Designing a minibinder against WhiB

The target is the transcriptional regulator WhiB from Saccharopolyspora: MQQRINRHDALYKLLTNLPGADLGVAPECAETDPEVFFPEPGRVDLARQAIEICERCPVRDACLELAVRDGEWGIWGGMTEGRRRKIRAERRLASQDQEAA

The starting design is a 90-residue minibinder: SSKEERIRKIRYTIRKLRKARSSREAWMWFTYFVDLIVSPEMELDDFKVALEELRKYLKDVEGKNAAYASFVRALIEYVKQEIKDLEALL

Predicted complex (target, then binder):
Amino acid sequence: MQQRINRHDALYKLLTNLPGADLGVAPECAETDPEVFFPEPGRVDLARQAIEICERCPVRDACLELAVRDGEWGIWGGMTEGRRRKIRAERRLASQDQEAA
Amino acid sequence: SSKEERIRKIRYTIRKLRKARSSREAWMWFTYFVDLIVSPEMELDDFKVALEELRKYLKDVEGKNAAYASFVRALIEYVKQEIKDLEALL
């Protein structure tokens, strides 16, 4: 038990030294079964559950930004893949308008 | 099943690490992976899958990202020790 806890602590210490650790907070979804965030088609109950969890997450906006860039499936940052695709499209149009102006 | 679910999560997380486009993204997925493998629900087969996936990922990052390669080697040593401990009980 104690030896195992020491091994766990060692991993988390090493993790804080990696590039990107500036968030400082594990994603709220790390405590939830990932199946909730990768629901099969038609499972709106799981999708709703995932969205509610993301809405309470202190790193929701950072998680959403990463998911928008990555283009992955499932629920990330409280948004479906389709909604994230729309966000990307809207940002491309906004950037083009700013450059043209 | 619960085992199929854990194995799927292990494989999915490594796929996400391979596709990560920033250090912030990779750090979030490394954190998720560590949380998976330290879980008391991990069984011998789960650790063997994790070891297989970590070794493949190490080949992707060694020579390219020293910090990631070093951390992945530490993850491999952790998983090898868990396997050793579990096999000693059999």

The site on the target has a hydrophobic stretch formed by Leu11, Tyr12, Leu14, Leu15, Leu18 and Pro19, with the basic Arg4 and Arg7 at one end. Elsewhere it mixes acidic residues, including Asp22, Glu31, Asp33, Glu35, Asp70 and Glu72, with the aromatic Phe37, Phe38, Trp73 and Trp76. The binder meets it mainly through helices 2 and 4.

All structures and binding outcomes here come from computation, not measurement. Each variant is made from the best design so far, called the reference, and compared with it. Edits always refer to binder positions.

What is D35K likely to do to binding? It is predicted to enhance it, and this variant becomes the reference. On binder helix 2, Asp35 hydrogen-bonds to target Tyr12, whereas Lys35 reaches the backbone of target Glu31. Binder Val38 also loses contact with that tyrosine. A long, positive side chain plausibly suits the acidic neighborhood better than a short, negative one.

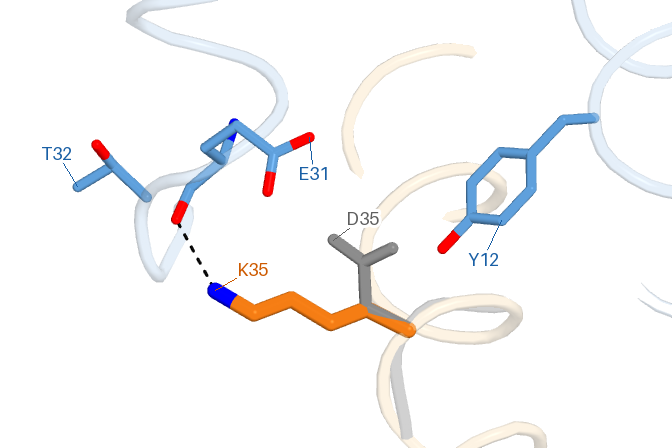
D35K near target Tyr12, Glu31 and Thr32, with the old binder overlaid on the new pose, the old side chain gray, the new one orange and target residues blue. Here and below, any dashes link polar atoms that lie close in one sampled model; the text goes by what most predictions agree on, which may be fewer bonds.

Should A67I be considered a downgrade from the reference? No, it is predicted to be a lateral move, and the reference stays. Alanine and isoleucine at this helix 4 position both rest against target Pro19, so the extra bulk finds no new partner. A salt bridge between binder Lys9 and target Asp33 disappears at no evident cost.

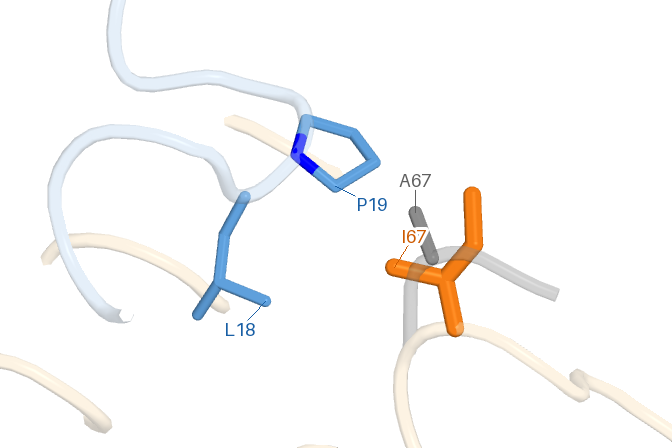
A67I beside target Leu18 and Pro19.

Is the Y68F variant expected to bind more strongly than the reference, or more weakly? Neither: it comes out about equal and is not kept. Either ring, on helix 4, lies against target Pro19, which suggests that the tyrosine hydroxyl adds little. The binder's Lys9 bridge is again lost.

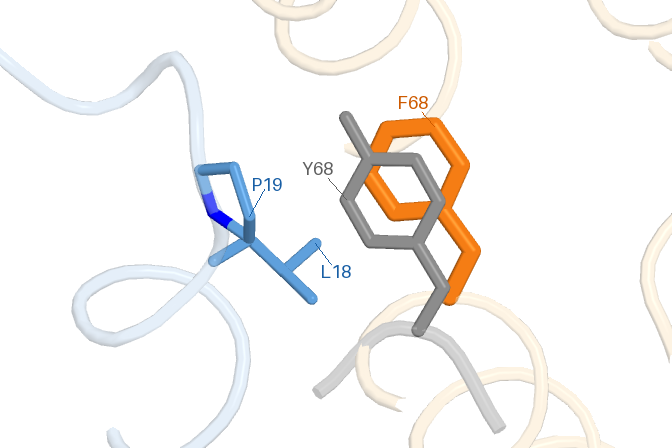
Y68F with target Leu18 and Pro19.

What does R24E do to predicted affinity? It lowers it, so the edit is dropped. Binder Arg24, on helix 2, forms salt bridges with target Asp22, Asp70 and Glu72 and touches Gly20, Leu66 and Trp76, although it also sits near the target's positive Arg69. Glu24 only grazes target Gly20 and Leu23. Reversing the charge probably turns attraction to the acidic cluster into repulsion, and a new contact between binder Trp29 and target Trp76 does not compensate.

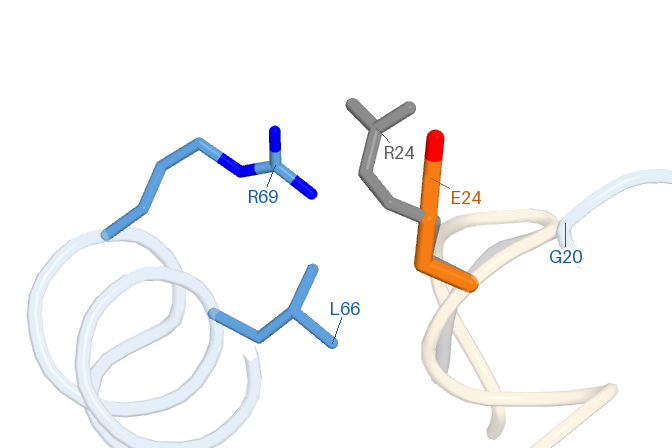
R24E near target Gly20, Leu66 and Arg69, with the old binder overlaid on the new pose.

How is M28E likely to affect binding? It is predicted to diminish it greatly, and methionine stays. Binder Met28, on helix 2, nestles against target Phe37 and Trp76, while Glu28 merely brushes target Cys29, Pro34 and Phe38. A carboxylate is costly to bury and probably cannot replace a flexible, nonpolar chain among these rings. Binder Arg24 also trades its bridge to target Asp22 for a hydrogen bond to the backbone of target Gly20.

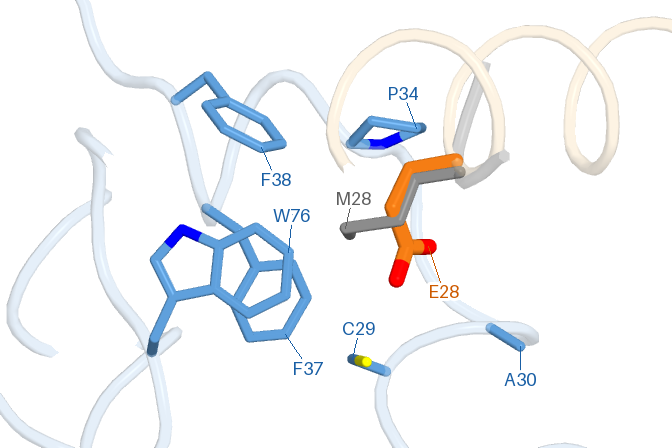
M28E among target Cys29, Pro34, Phe37, Phe38 and Trp76.

Does W27H count as a downgrade? No, it is a predicted upgrade and joins D35K in the reference. On helix 2, histidine keeps tryptophan's hydrogen bond to the backbone of target Leu15 and its contacts with target Leu18, Gly20 and Ala21, but no longer presses against Leu15. Binder Thr31 gains contact with target Val25, and the binder's Lys9 bridge goes. The smaller ring may fit this loop more easily, though the contacts do not settle the reason.

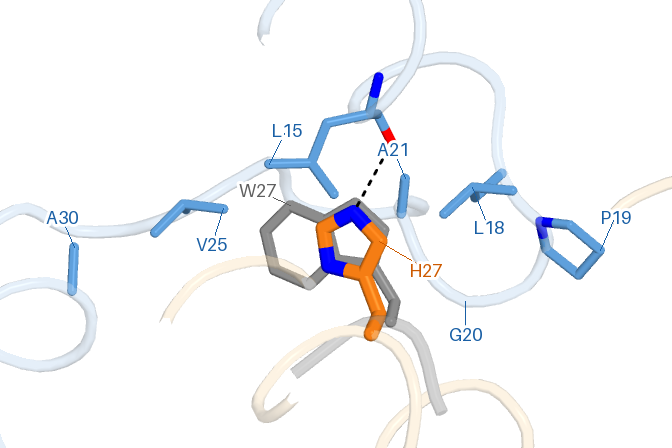
W27H beside target Leu15, Leu18, Gly20, Ala21 and Val25.

Which better describes A67K, a stronger binder or a weaker one? Neither, as its modelled binding matches the reference, which keeps alanine. Lysine touches target Pro19 just as alanine and isoleucine do, so this helix 4 position seems tolerant of both added size and positive charge.

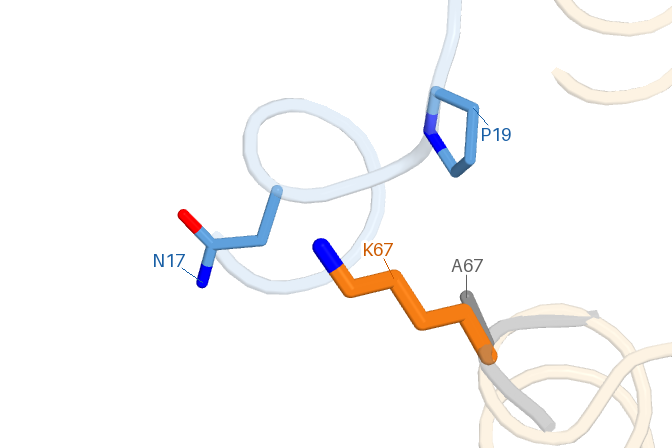
A67K near target Asn17 and Pro19.

What does R24E do to affinity now that the reference carries His27? It lowers predicted affinity sharply and is again discarded. Arginine's bridges to target Asp22, Asp70 and Glu72 vanish, leaving glutamate touching only Leu66. Binder Arg21 also loses contact with target Trp73, and binder Glu25 loses its hydrogen bond to that residue and its contact with target Phe38. This wider disruption may explain the larger penalty.

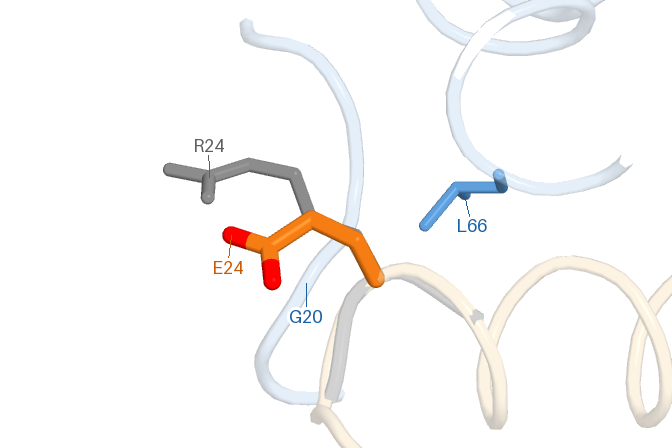
R24E near target Gly20 and Leu66, with the old binder overlaid on the new pose.

What is W29Y likely to do to binding? Likely nothing, by the prediction, so tryptophan remains. Both rings reach target Pro34 from helix 2, with tyrosine exchanging a contact with target Glu35 for one with Phe38. Binder Lys16 gains a salt bridge to target Glu40, without any net benefit.

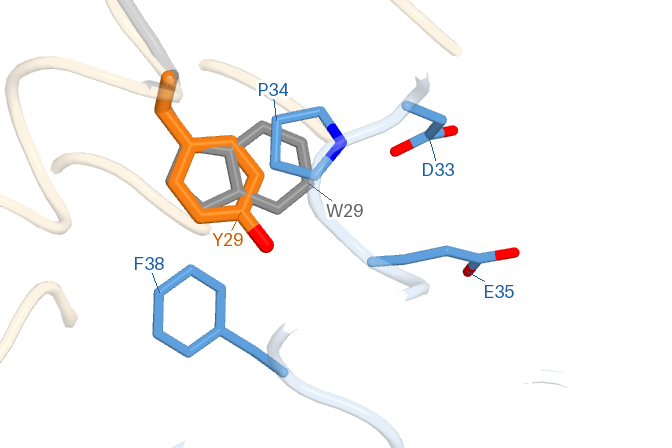
W29Y with target Asp33, Pro34, Glu35 and Phe38.

Is Y12K a step down from the reference? No, it is a predicted step up and is carried forward. The binder's Tyr12, on helix 1, touches and hydrogen-bonds to target Glu35. Lys12 instead forms salt bridges with target Asp33 and Glu35. That charge pairing appears to outweigh the lost contacts of binder Thr31 with target Val25 and binder Glu82 with target Arg4.

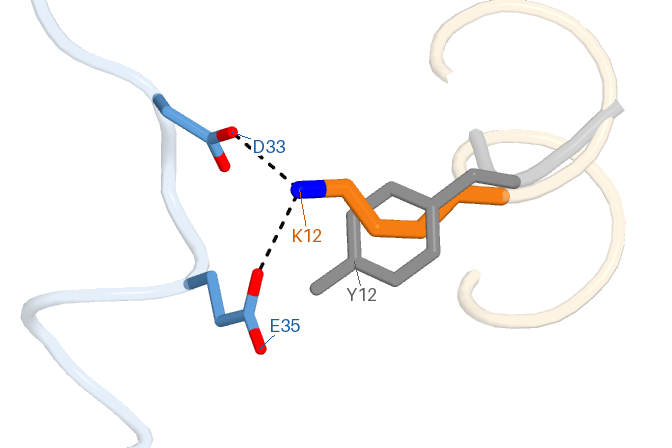
Y12K beside target Asp33 and Glu35.

Does E25L make a stronger binder or a weaker one? A much weaker one is predicted, and the edit is not kept. Binder Glu25, on helix 2, lies against target Phe38 and Trp73 and hydrogen-bonds to the latter. Leucine keeps only the Phe38 contact, while binder Arg21 parts from target Trp73 and binder Lys35 from target Ala30. Despite its aromatic neighbors, this position seems to need a hydrogen-bond acceptor.

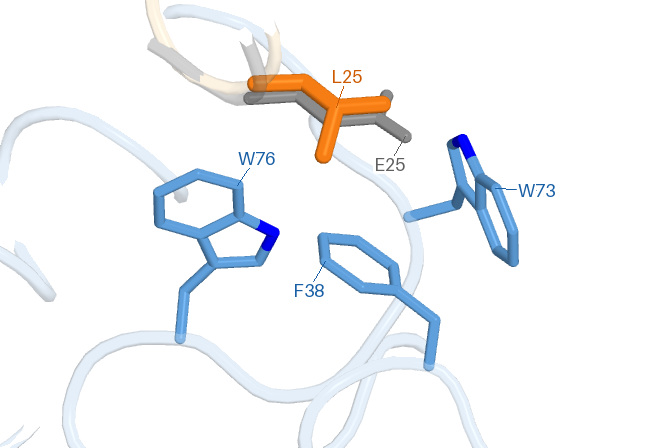
E25L among target Phe38, Trp73 and Trp76.

What does E25G do to computed affinity? It lowers it steeply, so glutamate stays. Glycine gives up the side-chain contacts with target Phe38 and Trp73 and scarcely reaches Glu72 and Trp76. The backbone of binder Lys19 gains a hydrogen bond to target Trp73, and binder Lys9 replaces Lys12 in bridging to target Asp33, but neither rescues the variant. As with leucine, losing glutamate's hold on Trp73 is a likely cause, and glycine may also loosen the helix.

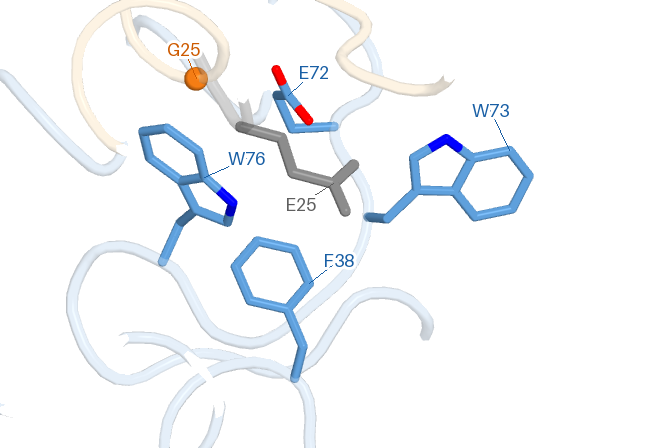
E25G with target Phe38, Glu72, Trp73 and Trp76.

How is D85E likely to change binding? Hardly at all in the prediction, and the reference stands. On helix 4, Asp85 forms a salt bridge with target Arg7, and the longer Glu85 reaches Arg4 as well. Binder Glu82 also regains close contact with target Arg4. These additions may be too exposed to water to matter much.

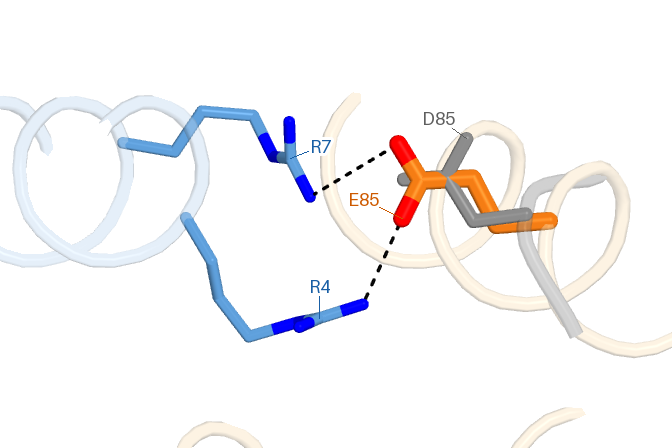
D85E beside target Arg4 and Arg7.

Should V38T be counted a downgrade? No, it is modelled as a sideways move and is left out. Threonine resembles valine in shape and preserves the contact from helix 2 to target His8. Binder Lys35 loses its contact with target Ala30 and the salt bridge it makes to Glu31 in the reference, with no clear penalty.

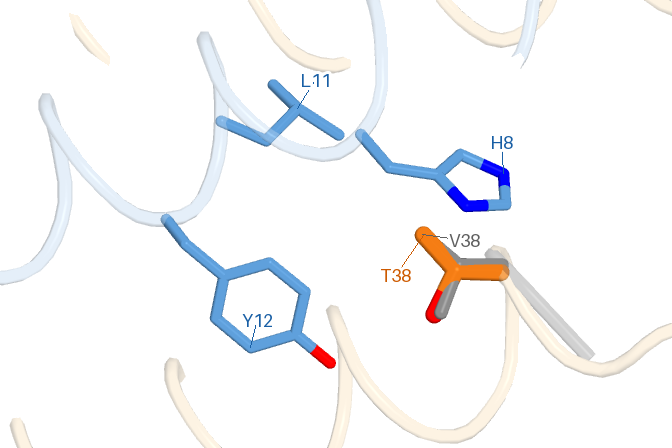
V38T near target His8, Leu11 and Tyr12.

Is the V34L variant stronger or weaker than the reference? Its predicted binding is equivalent, so valine is retained. From helix 2, both side chains sit against target Leu11, Tyr12 and Leu15, suggesting that valine already covers this hydrophobic patch adequately.

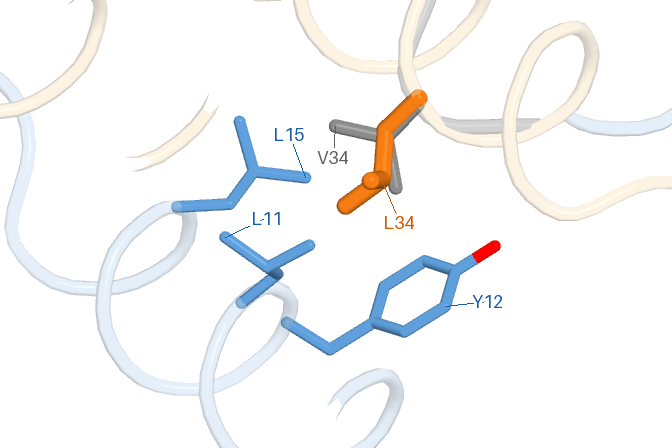
V34L against target Leu11, Tyr12 and Leu15.

What does R21D do to affinity? It is predicted to lower it, and arginine stays. This binder loop position touches target Trp73 with either residue, and the only contact lost is between binder Lys35 and target Ala30. The contacts leave the result largely unexplained, although a negative charge may be unwelcome so near the target's acidic residues.

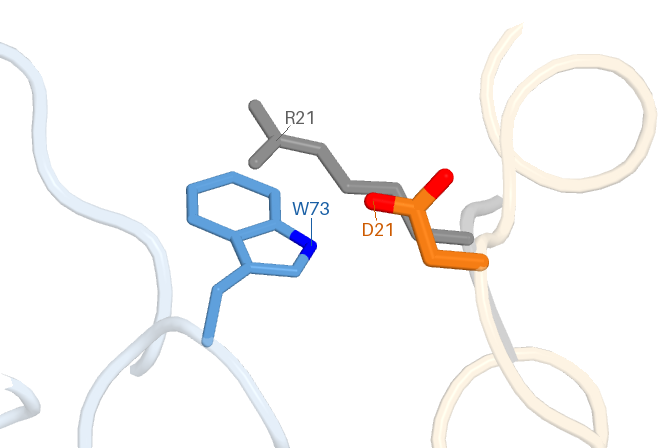
R21D beside target Trp73.

What is F71I likely to do to binding? Little or nothing is predicted, and the reference is unchanged. On helix 4, Phe71 meets target Leu14, Leu15 and Leu18, whereas isoleucine misses Leu15. Binder Tyr68 loses contact with target Pro19, while binder Thr31 gains one with target Val25. A smaller hydrophobic side chain appears sufficient here.

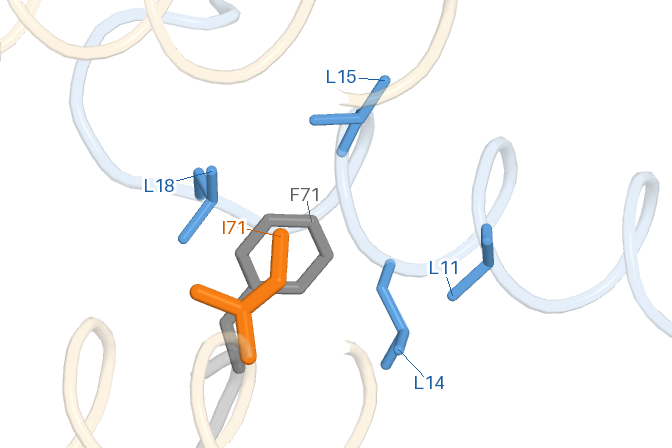
F71I among target Leu11, Leu14, Leu15 and Leu18.

The best design overall carries D35K, W27H and Y12K. It is predicted to bind far better than the starting design, and its interface is modelled with confidence. Its sequence is: SSKEERIRKIRKTIRKLRKARSSREAHMWFTYFVKLIVSPEMELDDFKVALEELRKYLKDVEGKNAAYASFVRALIEYVKQEIKDLEALL

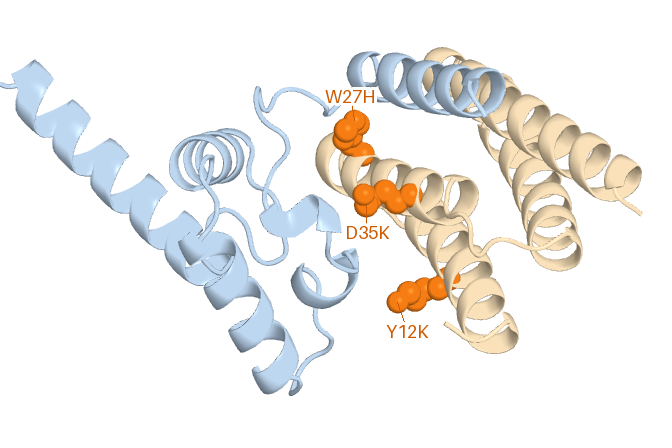
The final complex, with the target pale blue, the binder pale orange and the side chains changed by Y12K, W27H and D35K as orange spheres.

For this target, the predictions favor long, positive side chains facing the acidic residues: binder Arg24 at target Asp22, Asp70 and Glu72, binder Lys12 at target Asp33 and Glu35, and binder Lys35 at target Glu31. They also prefer arginine to aspartate at binder position 21. On binder helix 2, they favor nonpolar Met28 among the target's aromatic rings, Glu25 accepting a hydrogen bond from target Trp73, and the compact His27 hydrogen-bonding to the backbone of target Leu15.

Binder positions 34, 38, 67, 68 and 71 line the target's hydrophobic stretch and its edge, and they tolerate the replacements tried without predicted gain, as do positions 29 and 85. What the predictions advise against is negative charge at binder positions 21, 24 and 28, and replacing binder Glu25 with a residue that cannot make its hydrogen bond.